Nanobody edits against a globin from the Terrabacteria group

Target globin: MDPVGLVYKAIGSDEPFYRLVEHFYAGVEKDPILRPLYPEDLAPGKEHLALFLIQRTGGRQTYSEQRGHPRMRQRHMPFKIGRKERDAWIKNMDAALDAVPEFAPHAQTMREFFDSFATFMINQPE

Starting nanobody, numbered sequentially along the chain: QVQLVESGGGLVQAGGSLRLSCAASGSIDNYNLLGWYRQAPGKQRELVAAIIEFGLLGYADSVKGRFTLSRDNAKNTVYLQMNSLKPEDTAVYYCNVDTKGDYWGQGTQVTVSS

Folding the sequences together gives this model.
């Protein structure tokens, strides 16, 4: 059973996912820990994340249809995503979840997912 | 369906600068990775700078602070600004877009003399 994969149908539309992502990246823009990890134009990242979350929660598979399945490149990854960045990422996503009422019934499910996701992205020791 | 053409390579003295350009002939908006690799003689190809999933921007430790990846959407072009060049930066530099296909340019030679 995958409780994350049921969230999209329970919410019922795309629009709350786009609002979630807008709130998240608004937080990124003001966060001195996260901002340097993103390019000046945040618009492509917002679209990519919204499509990914729609797909991950059981909605349309537009994310995969546009890009294929993500490839792992960890054996040669130059990117540093440490504990400080992980915590900042989670803080901003938790704030975004609180800002979108449609996610309130799914808050525990989504927080657990985002905790695991952010931890998976860590590729440097603390 | 994406063709990539690099330019801007050449010979430069240590401490100098070059800007590499990668002009694309198709959409590069829907990517898992958009960036630059390099390969020095006798070494494995390595990722230098990229924008990856959800907009995360990264640089190899060896180039951090010296190289800057940027993009001009109007020209459908990706740039690598390379400052404070060292002989160790000598390599063929490749533009790469990982999307539904894995697309590579032909590469452009960068040679840094001491």
């Amino acid at each position: 059973m995958d409780p994350v994969g049921l969230v999209y149908k329970a919410i019922g539309s795309d629009e709350p996912f786009y609002r979630l992502v807008e709130h998240f990246y608004a937080g990124v823009e003001k966060d001195p820990i996260l901002r340097p990890l993103y390019p000046e134009d945040l618009a492509p990242g917002k679209e990519h994340l919204a499509l990914f979350l729609i797909q991950r929660t059981g909605g349309r598979q537009t994310y995969s249809e546009q890009r294929g399945h993500p490839r792992m490149r960890q054996r040669h990854m130059p990117f540093k995503i440490g504990r400080k960045e992980r915590d900042a990422w989670i803080k901003n996503m938790d704030a975004a979840l609180d800002a979108v009422p449609e996610f309130a019934p799914h808050a525990q499910t989504m927080r657990e997912f985002f905790d695991s996701f952010a931890t998976f992205m860590i590729n440097q020791p603390e | 369906q994406v063709q990539l053409v690099e330019s801007g390579g050449g010979l430069v003295q240590a401490g100098g600068s070059l800007r590499l350009s990668c002009a694309a002939s198709g959409s590069i908006d829907n990517y898992n990775l958009l960036g630059w690799y390099r390969q020095a003689p006798g070494k494995q190809r390595e990722l230098v700078a990229a924008i990856i999933e959800f907009g995360l921007l990264g640089y190899a430790d060896s180039v951090k602070g010296r190289f800057t990846l940027s993009r001009d959407n109007a020209k459908n072009t990706v740039y690598l600004q390379m400052n404070s060049l060292k002989p160790e930066d000598t390599a063929v530099y490749y533009c790469n877009v990982d999307t539904k296909g894995d697309y590579w340019g032909q590469g452009t030679q960068v040679t840094v003399s001491s």

All structures and binding effects here were predicted by computation, and none was measured.

1. The first step changed binder Tyr31 to Trp, Phe54 to Asn and Thr99 to Phe. On the target, Tyr31 had touched His48, Thr99 had hydrogen-bonded to the Gln66 backbone, and Phe54 had sat among His48, Leu49, Phe52, Tyr63 and Phe117. Predicted affinity fell sharply, and the starting design remained the parent. The variant could not be placed reliably. Putting polar Asn in a largely hydrophobic pocket was a plausible cause, though the edits were not separated.

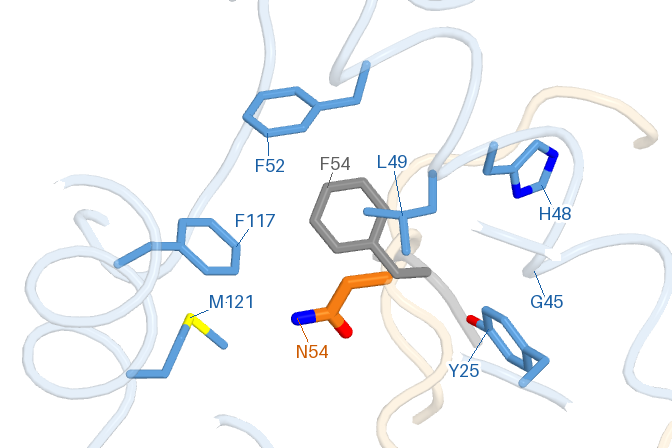
Phe54 to Asn (old side chain gray, new orange), with target residues in blue, including Leu49, Phe52 and Phe117. Throughout, dashed lines are the polar contacts of just the one model drawn; only those that persist from model to model count as bonds in the text.

2. Binder Thr99 to Tyr replaced the CDR3 residue that bonded to the backbone of target Gln66. The variant was a poorer predicted binder and was dropped. Tyr99 only grazed Gln66, and new packing elsewhere apparently did not make up for the lost hydrogen bond.

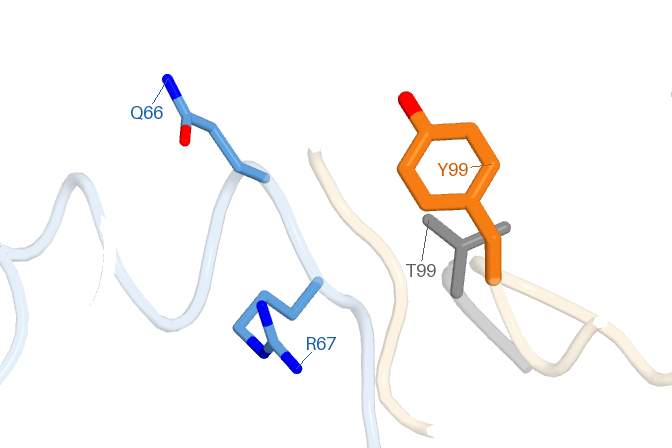
Thr99 to Tyr, beside target Gln66 and Arg67.

3. This step combined binder Tyr31 to Phe, Ile52 to Asn and Lys100 to Ser. The old residues had rested against target His48, Phe79 and Glu65 through Arg67, respectively, with Lys100 also bonding to the Glu65 backbone. Predicted affinity rose, and the variant became the parent. The Phe31 and Ser100 backbones hydrogen-bonded to target Arg67, Asn52 made little contact, and binder Leu33 gained packing against target Arg75 and Met77. Removing a positive charge near Arg67 may have helped, but this step could credit no single edit.

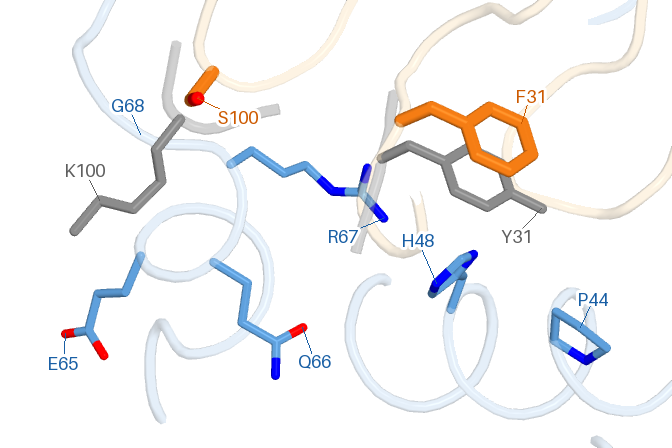
Lys100 to Ser and Tyr31 to Phe, with target His48, Glu65, Gln66 and Arg67.

4. Binder Phe31 to Ile altered a CDR1 residue whose backbone bonded to target Arg67. Predicted binding was much weaker, so Phe stayed. That bond survived, but binder Leu33 lost contact with target His76. Ile branches close to the backbone and may have distorted the loop.

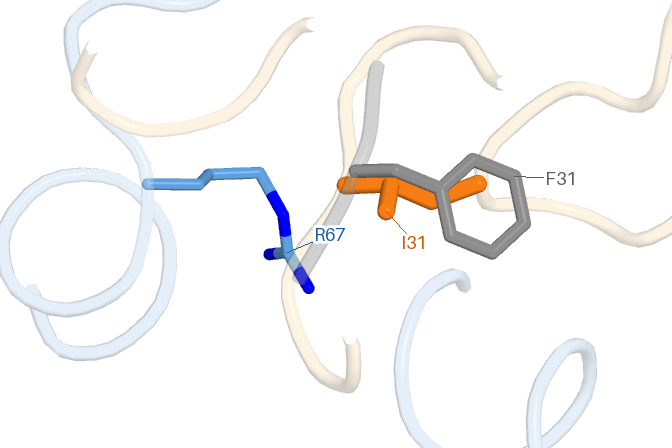
Phe31 to Ile, near target Arg67.

5. Binder Leu33 to Ile reshaped a CDR1 side chain lying against target Arg75, His76 and Met77. The calculation disfavored the edit, and the parent stood. Ile33 only brushed the target, and binder Asp98 and Asp102 lost their salt bridges to target Arg71 and Arg75. The shape of Leu probably helped seat this target loop against CDR3.

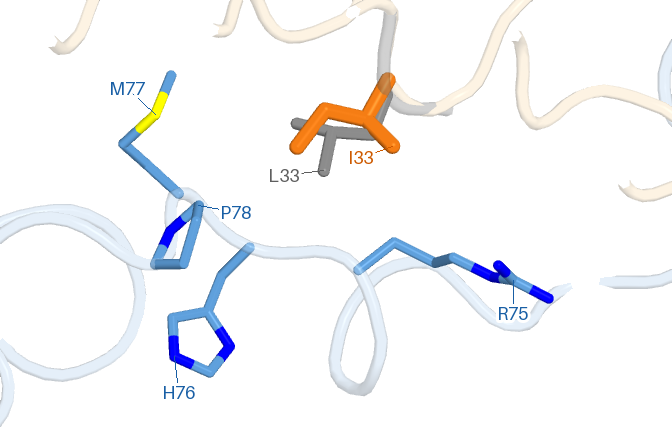
Leu33 to Ile, with target Arg75 through Pro78.

6. Binder Phe31 to Tyr restored the starting residue where Phe had made a backbone bond to target Arg67. Predicted affinity fell, and Phe was retained. Tyr kept the bond, while binder Asp98 lost its own to the target Arg75 backbone. The hydroxyl seemed unwelcome, suggesting that Phe31 had contributed to the gain in step 3.

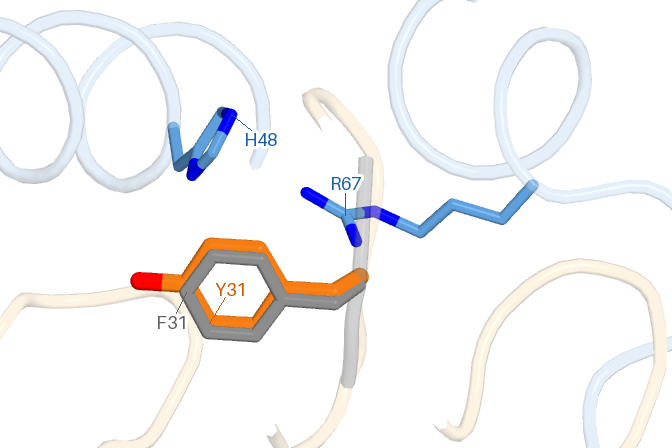
Phe31 to Tyr, near target His48 and Arg67.

7. Binder Asp29 to Tyr changed a CDR1 residue that had met target His48 through a backbone hydrogen bond. The result was a better predicted binder and the new parent. Tyr29 kept that bond, lay against target Pro44, Glu47 and His48, and hydrogen-bonded to Glu47. The ring likely buried more surface while removing a negative charge near the glutamate.

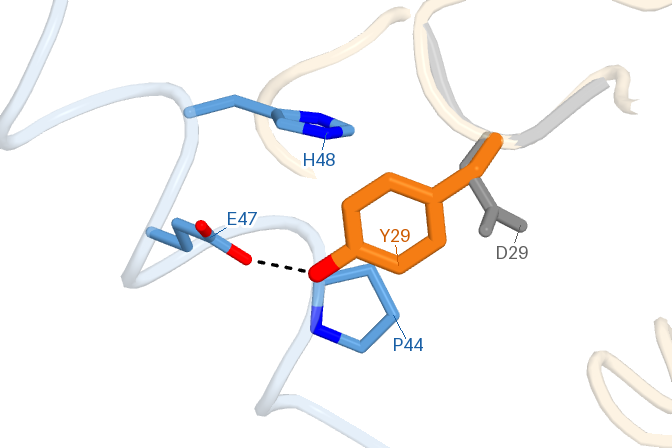
Asp29 to Tyr, with target Pro44, Glu47 and His48.

8. Binder Gly55 to Ala added a methyl group in CDR2, where Gly had skimmed target Leu37, Tyr38, Pro39 and Gly45. Predicted binding was weaker, and the edit was discarded. Ala55 pressed against Tyr38 and Pro39, but contacts elsewhere with target Arg73 and Gln74 disappeared. Even a small side chain may have shifted the binder.

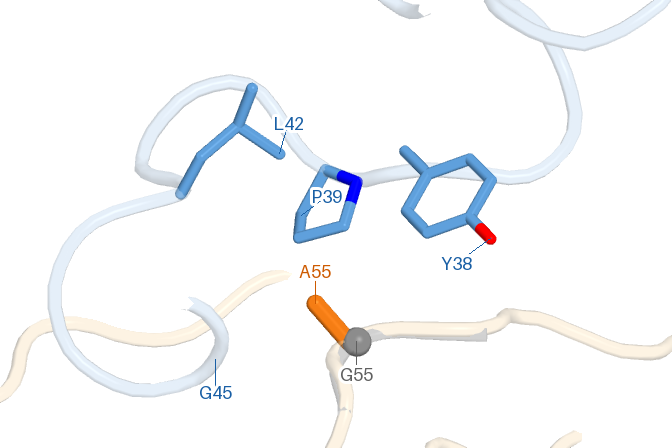
Gly55 to Ala, among target Tyr38, Pro39, Leu42 and Gly45.

9. Binder Phe54 to Tyr added a hydroxyl to the CDR2 ring enclosed by target His48, Leu49, Phe52, Tyr63, Phe117 and Met121. This was disfavored by the calculation and not kept. Tyr54 hydrogen-bonded to Tyr63 but no longer packed against it or Met121. The pocket appeared to prefer a wholly nonpolar ring.

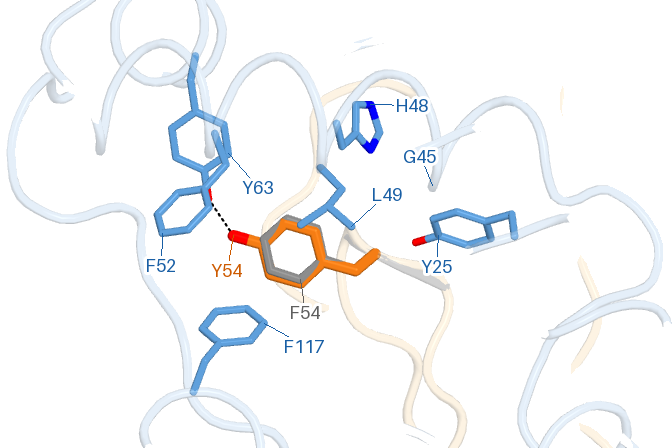
Phe54 to Tyr, with target His48, Leu49, Phe52, Tyr63 and Phe117.

10. Binder Ala50 to Pro, Glu53 to Met and Gly55 to Ser came together in CDR2. On the target, Ala50 had touched Met77, Glu53 had contacted His48 and Arg67 and bonded to Tyr63, and Gly55 had made only glancing contact. Predicted affinity fell steeply, leaving the parent unchanged. Pro50 met target Phe79, Met53 leaned on Tyr63, and Ser55 touched target Pro39 and bonded to the Gly45 backbone. Binder Phe54 lost contact with Tyr63, suggesting a disturbed pocket, although the cost could not be assigned to one edit.

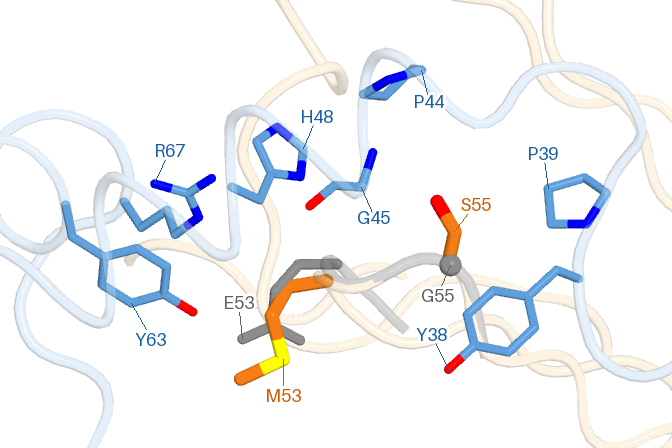
Glu53 to Met and Gly55 to Ser, with target Pro39, Gly45, His48 and Tyr63.

11. Binder Glu53 to Leu, made alone, replaced the acid that touched target His48 and Arg67 and bonded to Tyr63. The variant was a far poorer predicted binder and was set aside. Leu53 packed against His48 and Tyr63, while binder Phe54 again lost Tyr63 and binder Phe31 lost its bond to Arg67. Like Met, Leu may have competed with Phe54 for the same surface.

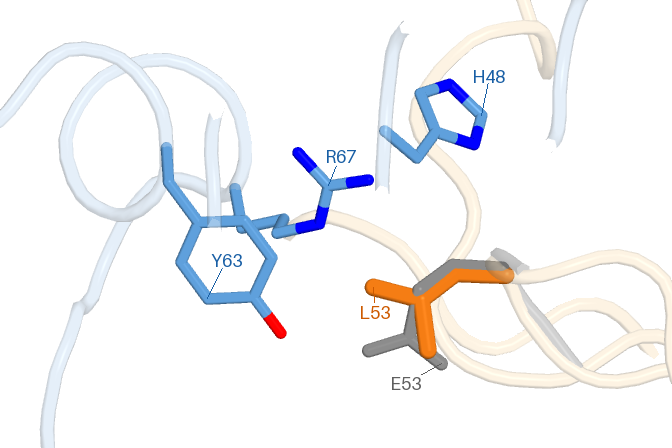
Glu53 to Leu, beside target His48, Tyr63 and Arg67.

12. Binder Glu53 to Pro replaced the same acid, with its contacts to target His48, Tyr63 and Arg67. Predicted binding was stronger, and this design became the parent. Pro53 retained the packing and backbone bond with His48 and left Tyr63 to binder Phe54. Binder Asn30 gained contacts with His48 and Arg67, and binder Asp98 formed a salt bridge with target Arg71. The acid was evidently dispensable, and compact Pro may have steadied the loop without crowding the pocket.

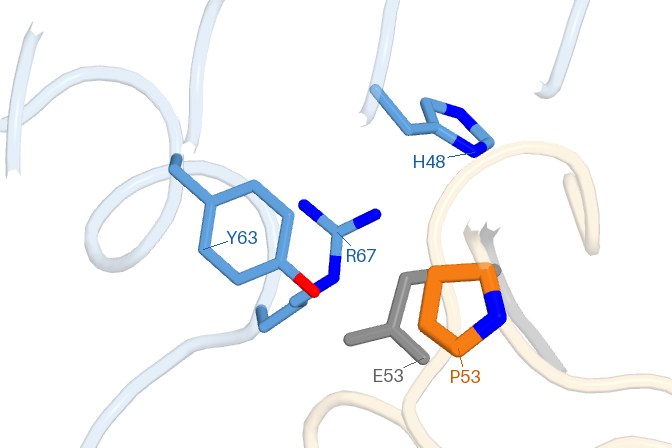
Glu53 to Pro, beside target His48, Tyr63 and Arg67.

13. Binder Phe31 to Arg put a positive charge where Phe had made its backbone bond to target Arg67. The calculation strongly disfavored it, so Phe remained. Arg31 found no stable partner, and binder Asp98 lost its salt bridge to target Arg71. Repulsion from Arg67 was a possible cause.

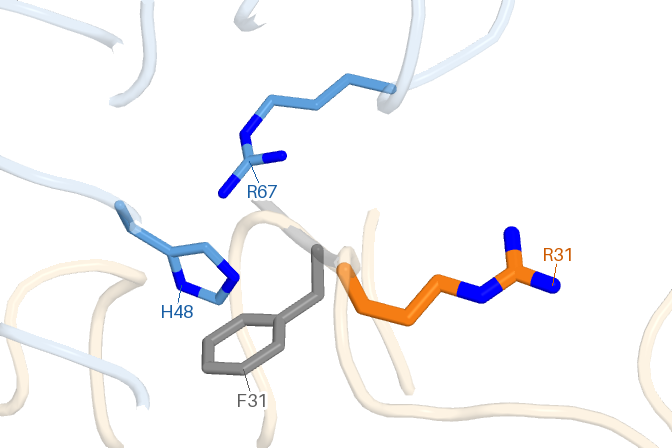
Phe31 to Arg, near target His48 and Arg67.

14. Binder Gly55 to Asn enlarged the residue that lightly touched target Leu37 through Pro39 and Gly45. Predicted affinity fell greatly, and Gly was kept. Asn55 packed against Tyr38, Pro39 and Gly45 and bonded to the backbones of target Asp41 and Leu42, while binder Pro53 and Thr99 lost contacts with target His48 and Arg71. As with Ala, the loop seemed to need the small size or backbone freedom of Gly.

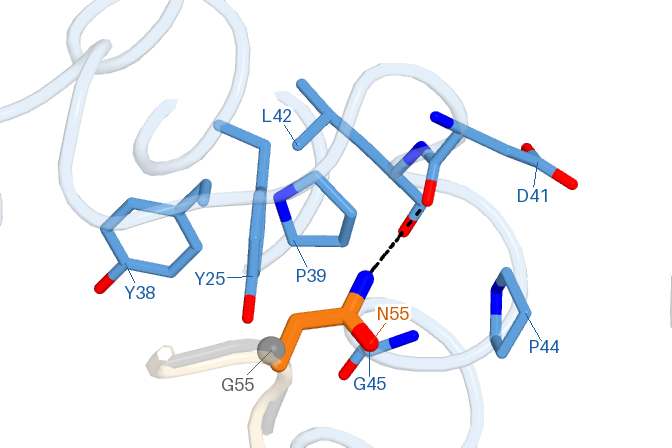
Gly55 to Asn, among target Tyr38, Pro39, Asp41, Leu42 and Gly45.

15. Binder Gly58 to Asn added a side chain where CDR2 had grazed target Met77 and Phe79. This gave a poorer predicted binder, which was dropped. Asn58 rested on Phe79, but binder Asn30, Leu33 and Ala50 lost contacts with target His48, Arg75 and Met77, respectively. The added bulk may have nudged the surfaces apart.

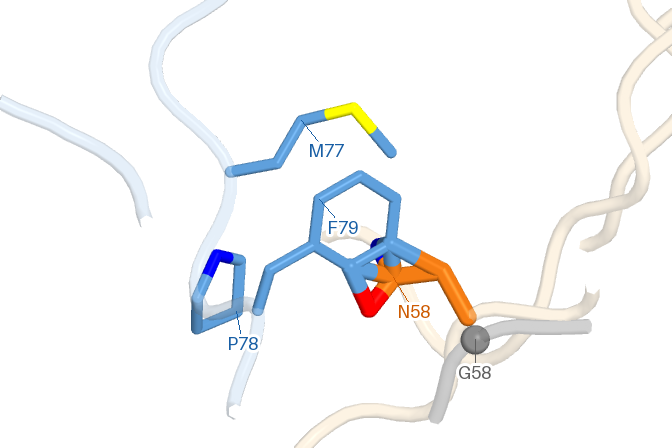
Gly58 to Asn, with target Met77, Pro78 and Phe79.

16. Binder Tyr59 to Leu changed a CDR2 residue in marginal contact with target Phe79. Predicted binding was weaker, and Tyr stayed. Leu59 was similarly peripheral, and binder Asn30 lost its bond to target His48. The local contacts did not explain the result.

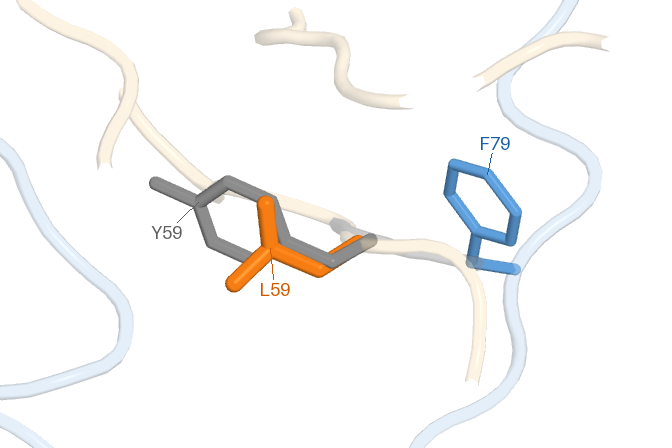
Tyr59 to Leu, near target Phe79.

17. Binder Asp98 to Tyr replaced the CDR3 acid that paired with target Arg71, lay against Gln74 and Arg75, and bonded to the Arg75 backbone. Predicted affinity fell sharply, and the edit was rejected. No dependable binding arrangement emerged. A large neutral ring probably could not substitute for a small acid against this arginine-rich loop.

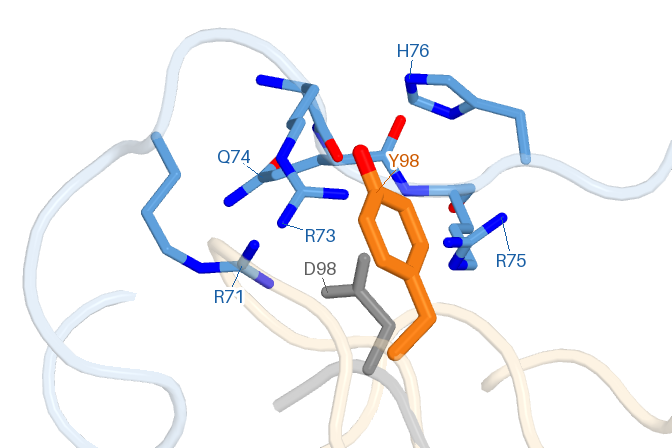
Asp98 to Tyr, overlaid on the parent's pose, with target Arg71, Gln74 and Arg75.

The best design came from step 12 and was a far better predicted binder than the start. It carried Asp29 to Tyr, Tyr31 to Phe, Ile52 to Asn, Glu53 to Pro and Lys100 to Ser, and its interface was modelled with confidence.

Final nanobody: QVQLVESGGGLVQAGGSLRLSCAASGSIYNFNLLGWYRQAPGKQRELVAAINPFGLLGYADSVKGRFTLSRDNAKNTVYLQMNSLKPEDTAVYYCNVDTSGDYWGQGTQVTVSS

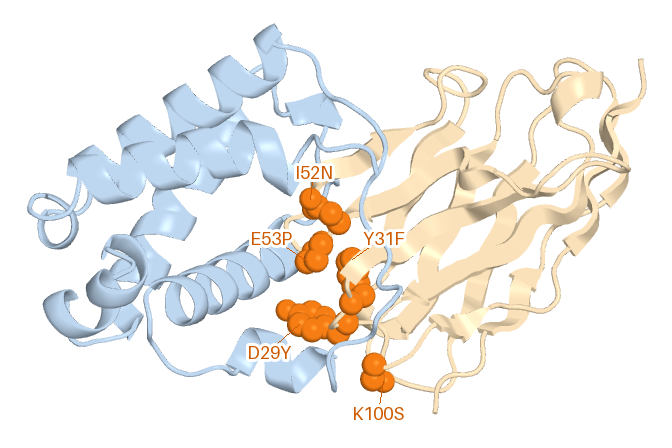
The final complex, with the target pale blue, the binder pale orange and side chains that differ from the start as orange spheres.

Against this globin, the predictions favored a nonpolar ring, binder Phe54, in the pocket lined by target Leu49, Phe52, Tyr63 and Phe117, flanked by compact Pro53 and Gly55. Binder Leu56 and Leu57 covered target Leu37 through Pro39. In CDR1, the predictions preferred Tyr29 against target Pro44, Glu47 and His48, a plain aromatic ring at binder position 31, and Leu33 against target Arg75 through Met77. The binder acids Asp98 and Asp102 complemented target Arg71 and Arg75, while framework Tyr37, Leu47, Ala60 and Trp104 added contacts along that same target loop.

The calculation disfavored polar groups at binder position 54, a bulky aliphatic residue at 53, the side chains tried in place of Gly55 and Gly58, Ile, Tyr or Arg at 31, Ile at 33, Leu at 59, and Tyr at 98 or 99. New local contacts often failed to raise predicted affinity when established ones were lost elsewhere.